# A seminar walk across the delta subunit

The surface the binder covers combines two textures. On one side are target helices studded with positive charge, arginines and lysines with greasy side chains between them. On the other are target strands offering mostly small, nonpolar residues. A good partner has to satisfy both.

The target is ATP synthase subunit delta from Myxococcia, part of the connection between the enzyme's catalytic head and its membrane base. The binder is a 73-residue minibinder. Every structure and every ranking here comes out of a computer; nobody has measured whether any of these designs binds.

Target sequence: MSALGRRYAKALLDLAREQGELEPVLRDVGSLANAWKTSSDLREIVRNPVVPRPALKAAVDAVMEKLGCSKLVRNTVNLLADKGRLAHMEEVLQALEELAEAETGSVRVEVVSAKPLSDAYYARLTEKLERATDREVVLVKKQDPSLIGGVVTRVGDQVFDGSLSNRLSELKETLLANGDTP

Starting binder sequence: SKKEEEALIKLLQAEFEARMKAIEGQSDKAAIAVIAQFLTENPGLPDKILDRLVDFAKEQFKKFRERLAALNQ

## The starting contacts

Binder helix 2 supplies most of the grease. I32, I35, A36, L39 and T40 lie against target residues including V107, L125, L129, V151, T153 and V155. Binder helix 3 supplies the charge: D47, D51 and D55 form salt bridges with target R124, K128 and R131. Between the helices is a loop, where P43 touches target Y121 and the backbone of L45 hydrogen-bonds to R124. This design is our first current lead.

## Helix 2, helix 3 and the loop between them

Step 1 brings three mutations: I32→T, I35→Q and F61→I. The set ranks far worse, and the current lead stays. In the lead, I32 sits against target V107, T133, R135 and V155, I35 against L129, and F61 against T133. The model finds no trustworthy placement for the variant, so its new contacts can't be read. Two polar side chains in a greasy patch probably hurt, but the set doesn't separate the three.

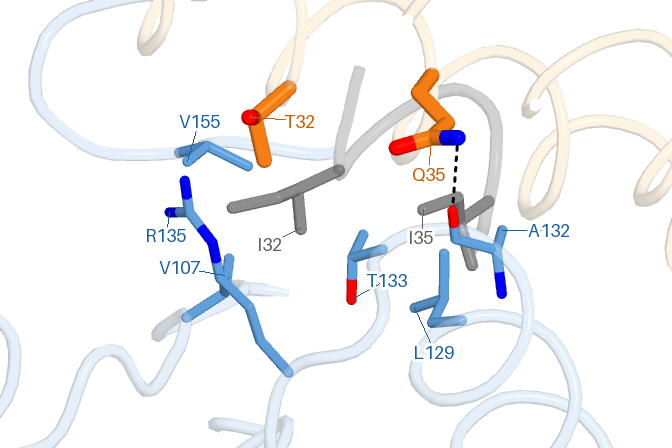
Close-up of I32→T and I35→Q, old side chains gray and new ones orange, with target residues including V107, L129, T133 and V155 in blue. Only one of the repeated predictions is pictured each time, with dashes for its possible hydrogen bonds; only those that persist from model to model count as bonds in the text.

Step 2 pairs D28→A, on helix 2, with L45→M in the loop. By the score it is level with the current lead, which we keep. D28 only grazes target R135, and A28 has no lasting contact. M45 keeps the hydrogen bond to R124, plausibly because the binder's backbone makes it, not the side chain.

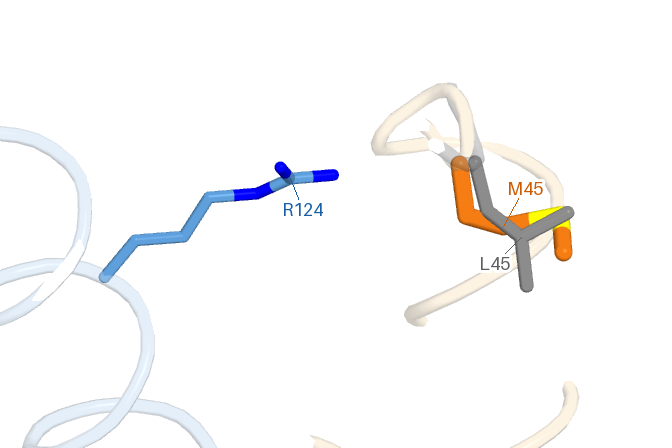
Close-up of L45→M beside target R124.

Step 3 tries L39→G on helix 2 and P43→K in the loop. The modelled interaction gets far weaker, and the lead is unchanged. L39 had covered target L125, K128 and L129, while P43 rested on Y121. Again there is no reliable pose to inspect. Glycine has no side chain to fill that space, a likely part of the trouble, though the lysine's share is unknown.

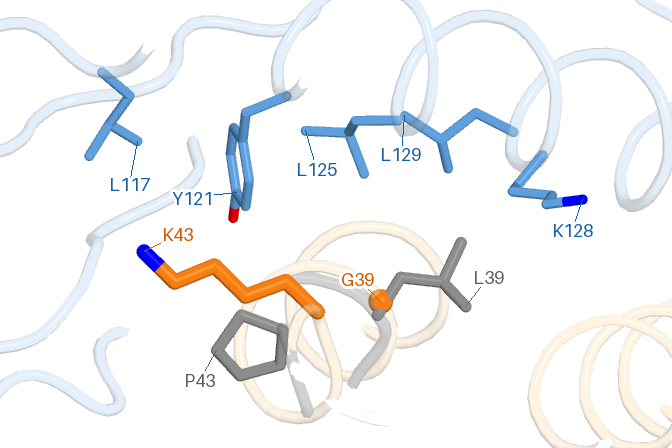
Close-up of L39→G and P43→K, with target residues including Y121, L125, K128 and L129.

Step 4 moves to helix 3 with V54→A and D55→E. The pair is predicted to be harmless, neither gain nor loss, and isn't carried forward. V54 touches target K128, R131 and A132; A54 keeps only K128. E55 preserves the salt bridge with R131, as its matching charge would suggest. The pose shifts: D47 gains a salt bridge with K128, while R19, A30 and I32 each give up a contact.

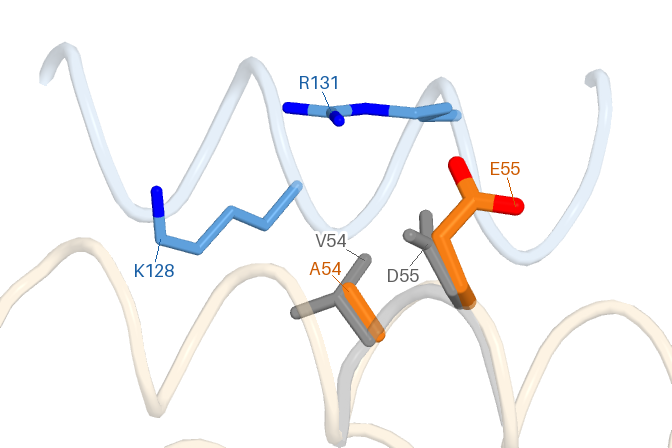
Close-up of V54→A and D55→E near target K128 and R131.

Step 5 returns to helix 2 with Q37→E and T40→M. It ranks worse, so the lead holds. The Q37 side chain hydrogen-bonds to T153 and to the backbone of V151 and T153, and also leans on F160. E37 turns to G162 instead. M40 keeps target L125 and V151 and adds V111 and Y121, yet this extra contact doesn't rescue the pair. The contacts show a trade, not a clear culprit.

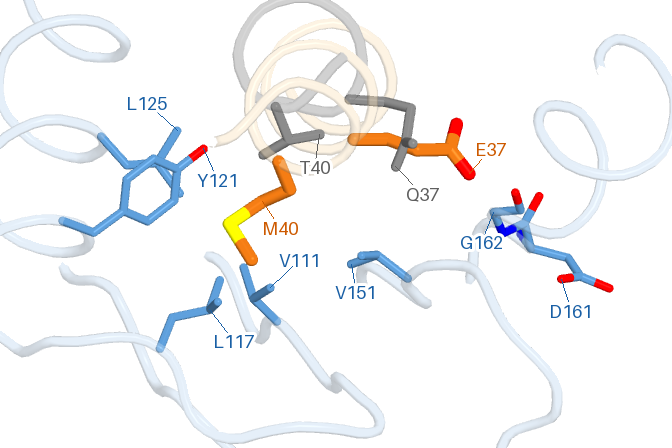
Close-up of Q37→E and T40→M, with target residues including V111, Y121, L125, V151 and G162.

## From the greasy helix to the acidic one

Step 6 combines A22→K on helix 1 with L39→I on helix 2. This one ranks better and becomes the current lead, both mutations included. Position 22 has no steady target contact before or after. I39 covers the same L125, K128 and L129 that L39 did. Nearby, D51 now packs against R131 and hydrogen-bonds to it through its backbone. Those contacts hint at a better fit but don't prove a cause.

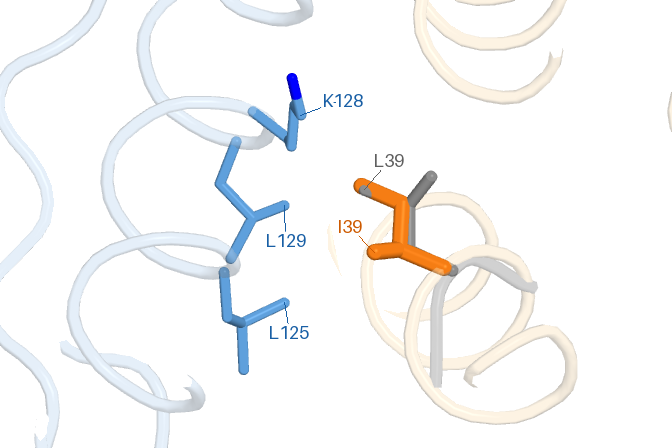
Close-up of L39→I against target L125, K128 and L129.

Step 7 lengthens two acids on helix 3: D51→E and D55→E. The result is inferior by the score, and the lead stays. Both glutamates keep their salt bridges, E51 with K128 and R131, E55 with R131. But position 51 loses its backbone hydrogen bond and its packing on R131, and E51 now sits near the like-charged E127. Contacts from I35, L45 and V54 also thin out. Since D55→E was harmless in step 4, suspicion leans towards the longer side chain at 51.

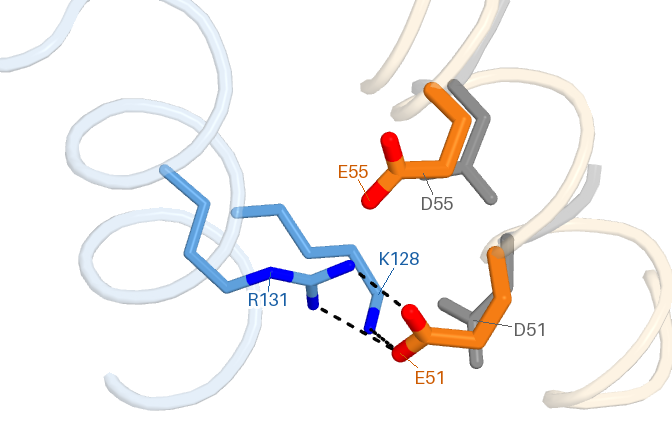
Close-up of D51→E and D55→E near target K128 and R131.

Step 8 has A30→L and E41→Y on helix 2, with D51→Y on helix 3. Together they rank worse and are dropped. L30 still touches target Q158. Y41, where E41 had no steady contact, packs on R167 and hydrogen-bonds to it through its backbone. Y51 hydrogen-bonds to E127 and lies on K128 and R131, but the salt bridges are gone. An uncharged tyrosine can't replace them, which may be part of the cost. The pose also shifts, and I35 and Q37 lose contacts.

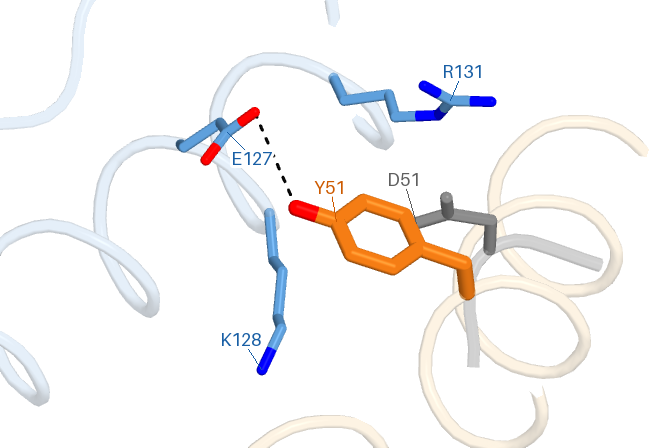
Close-up of D51→Y with target E127, K128 and R131.

## The strand side and the loop

Step 9 puts A36→V and T40→I on helix 2. The modelled interaction gets weaker, and the lead remains. A36 touches target L129 and T153; V36 reaches V109, L129 and V155. I40 keeps L125 but swaps V151 for T153. The pose shifts, and K29, I35 and Q37 lose contacts while D28, I35 and D47 find new ones. Nothing here says which mutation is responsible.

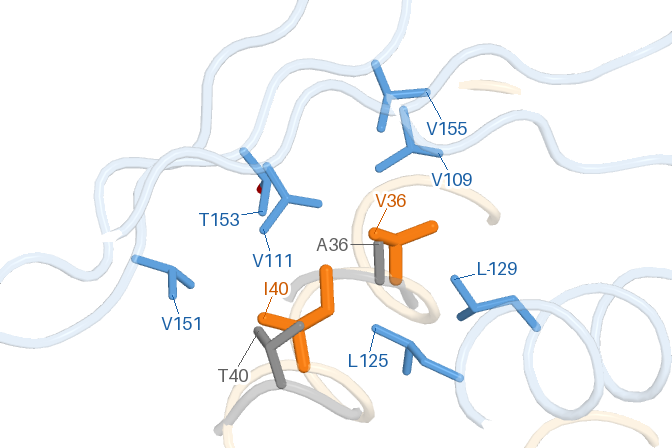
Close-up of A36→V and T40→I, with target residues including V109, L125, L129, V151 and T153.

Step 10 pairs I32→V on helix 2 with K58→L on helix 3. It is predicted to be harmful, and we keep the lead. V32 still meets target V107 and T133, and adds V155. L58 stays on A132 but loses the salt bridge K58 made with D134. An uncharged leucine can't hold that partner, a possible reason, though I35 and D51 lose contacts too.

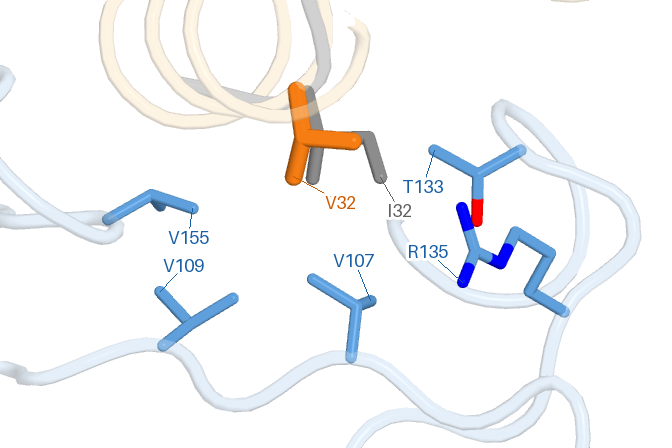
Close-up of I32→V with target residues including V107, T133 and V155.

Step 11 brings back A36→V, now with N42→F at the end of helix 2 and P43→I in the loop. It ranks better, and all three mutations enter the current lead. V36 covers target V109, L129, T153 and V155. F42 has no steady target contact, like N42 before it. I43 goes from grazing R124 to packing on Y121, R124, L125 and K128, with a backbone hydrogen bond to R124. Added nonpolar contact plausibly helps, but the credit belongs to the set. Q37 loses its hydrogen bonds to the backbone of V151 and T153, so those aren't indispensable.

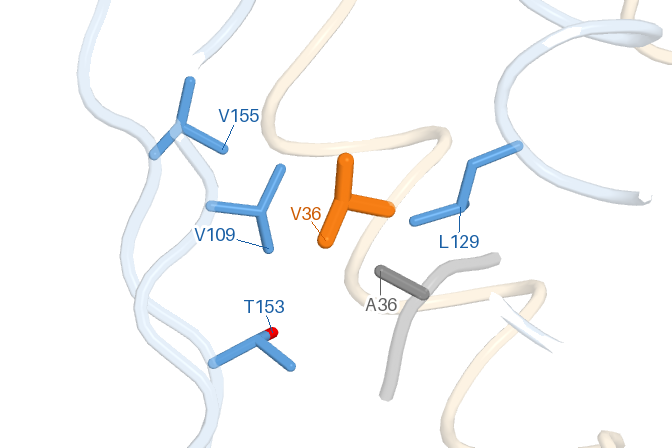
Close-up of A36→V with target V109, L129, T153 and V155.

## Helix 2 and helix 3, revisited

Step 12 offers V36→L on helix 2, with V54→P and K58→R on helix 3. It ranks far worse; the lead is untouched. L36 keeps target V109 and L129 but loses T153 and V155. P54 touches the same K128, R131 and A132 as before, and R58 gains a hydrogen bond to the backbone of R131. Proline generally disrupts helices, so it is a fair suspect, not a proven one.

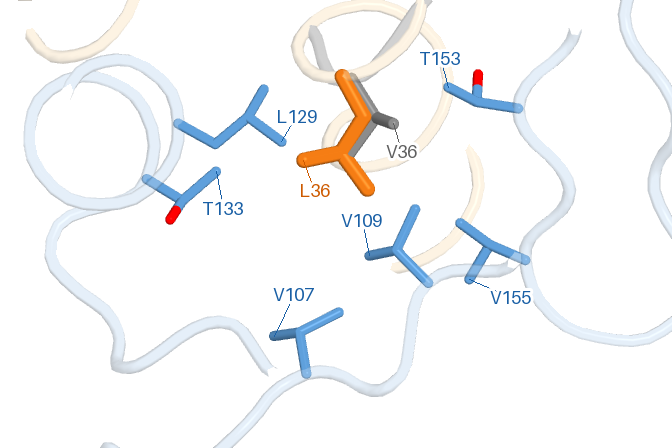
Close-up of V36→L with target residues including V109, L129, T153 and V155.

Step 13 takes D28→N, L45→E and L50→M. The prediction drops a long way, and none is kept. D28 now holds a salt bridge with target R135, and N28, being uncharged, loses it. E45 forms a salt bridge with K172 but gives up the backbone hydrogen bond to R124, and I43 loses its own as well. M50 stays on K128. Weakened ties to R135 and R124 fit the result, without settling the blame.

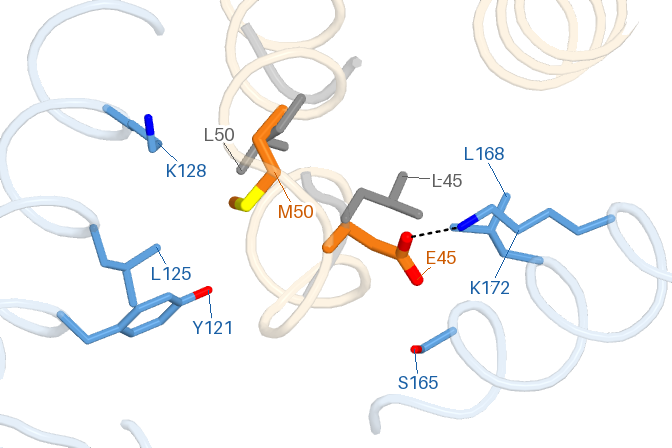
Close-up of L45→E and L50→M, with target residues including K128 and K172.

Step 14 joins V36→L to T40→M, both on helix 2. Again the ranking is far worse, and the lead stands. L36 touches L125, L129 and T153 but loses V109 and V155. M40 keeps V151 and T153 and adds L125. Bulk is the shared feature: perhaps these seats have little room for it.

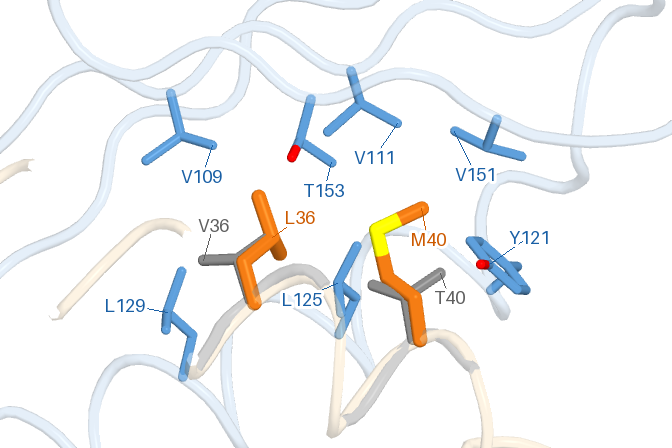
Close-up of V36→L and T40→M, with target residues including V109, L125, L129, V151 and T153.

Step 15 tests I43→F in the loop, with V54→Y and N72→D on helix 3. The modelled interaction becomes far weaker, so all three are left behind. F43 keeps every contact I43 had. Y54 holds only R131, losing K128 and A132, and position 72 has no steady contact either way. L45 and L50 lose their contacts too. The bulky ring at 54 may fit poorly.

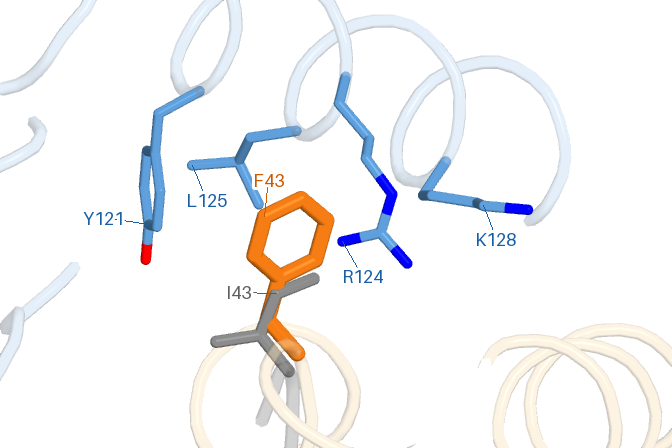
Close-up of I43→F with target Y121, R124, L125 and K128.

Step 16 stays on helix 3: L50→I, V54→Q and K58→L. The trio ranks worse and isn't adopted. I50 still rests on target K128, Q54 on K128, R131 and A132, and L58 on A132 plus T133. Since old contacts survive and new ones appear, the contacts don't explain the loss.

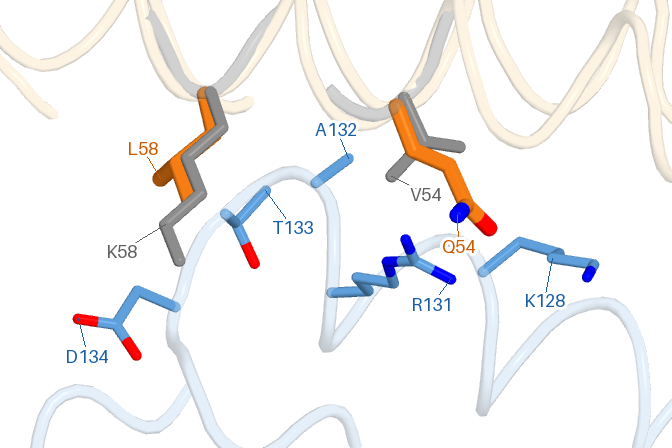
Close-up of V54→Q and K58→L, with target residues including K128, R131, A132 and T133.

Step 17 makes D47→E and V54→A, also on helix 3. There is no real change in rank, and the lead is kept. E47 retains salt bridges with R124 and K128, despite sitting near the like-charged E127. A54 still touches R131 and A132. Charge is preserved at one site and a nonpolar side chain at the other, which fits the flat result.

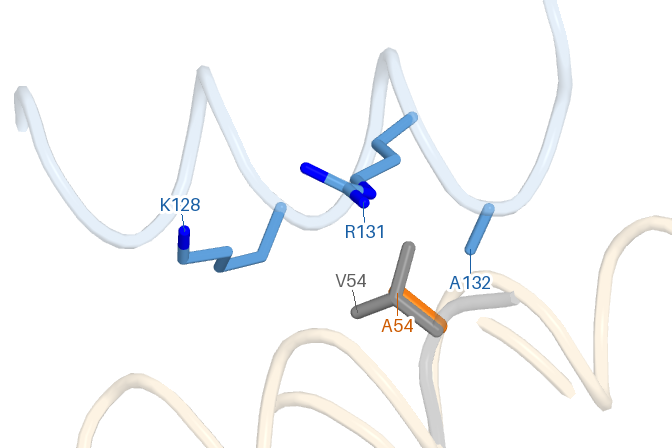
Close-up of V54→A with target K128, R131 and A132.

Step 18 combines K29→N on helix 2 with D55→E on helix 3. It comes out level by the score, and the current lead stays. K29 barely reaches target V155, so N29 has little to lose. E55 keeps the salt bridge with R131, as it did before.

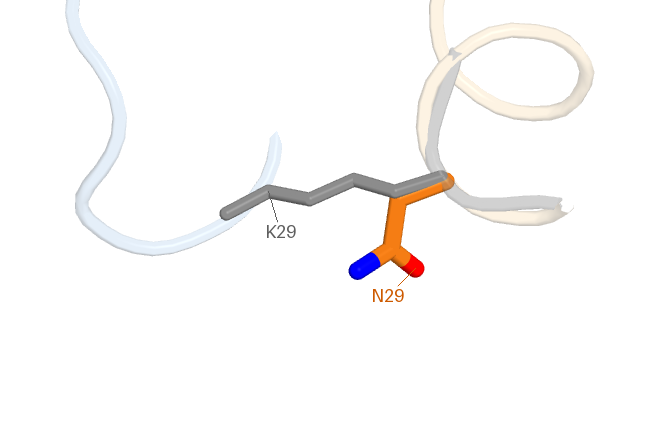
Close-up of K29→N, with no target residue near enough to be drawn.

## The whole interface

The best design overall is therefore the lead from step 11, carrying A22→K, A36→V, L39→I, N42→F and P43→I. It ranks far better than the start, and its predicted interface is a confident one.

Final binder sequence: SKKEEEALIKLLQAEFEARMKKIEGQSDKAAIAVIVQFITEFIGLPDKILDRLVDFAKEQFKKFRERLAALNQ

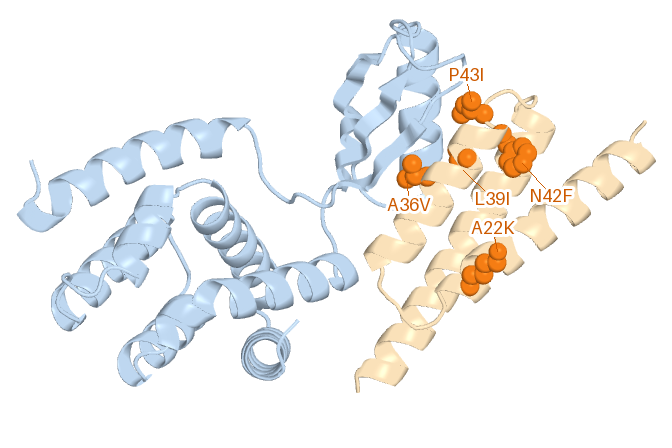
The whole final complex, target pale blue and binder pale orange, with the side chains that differ from the start as orange spheres.

## What this surface wants from a binder

On helix 2, the predictions favor compact, nonpolar side chains at 32, 35, 36 and 39, facing target V107, V109, L129, T133 and V155. Valine at 36 belongs to the best design, while leucine there appears in two sets that rank far worse. Threonine at 40 looks worth keeping: methionine or isoleucine there appears only in losing sets, though never alone.

In the loop, the best design uses isoleucine at 43 to cover Y121, R124, L125 and K128. The backbone hydrogen bonds from 43 and 45 to R124 also seem worth protecting.

On helix 3, the predictions favor acids at 47, 51 and 55 against R124, K128 and R131. Glutamate is tolerated at 47 and 55; at 51, aspartate looks safer. Position 54 accepts valine or alanine, while proline, tyrosine and glutamine each appear in a losing set. Lysine at 58 is also best left alone, with the same doubt.

What to avoid, then, is polarity in the greasy patch, lost negative charge beside the arginines and lysines, and extra bulk where the fit is already close. More contacts alone don't guarantee a better prediction.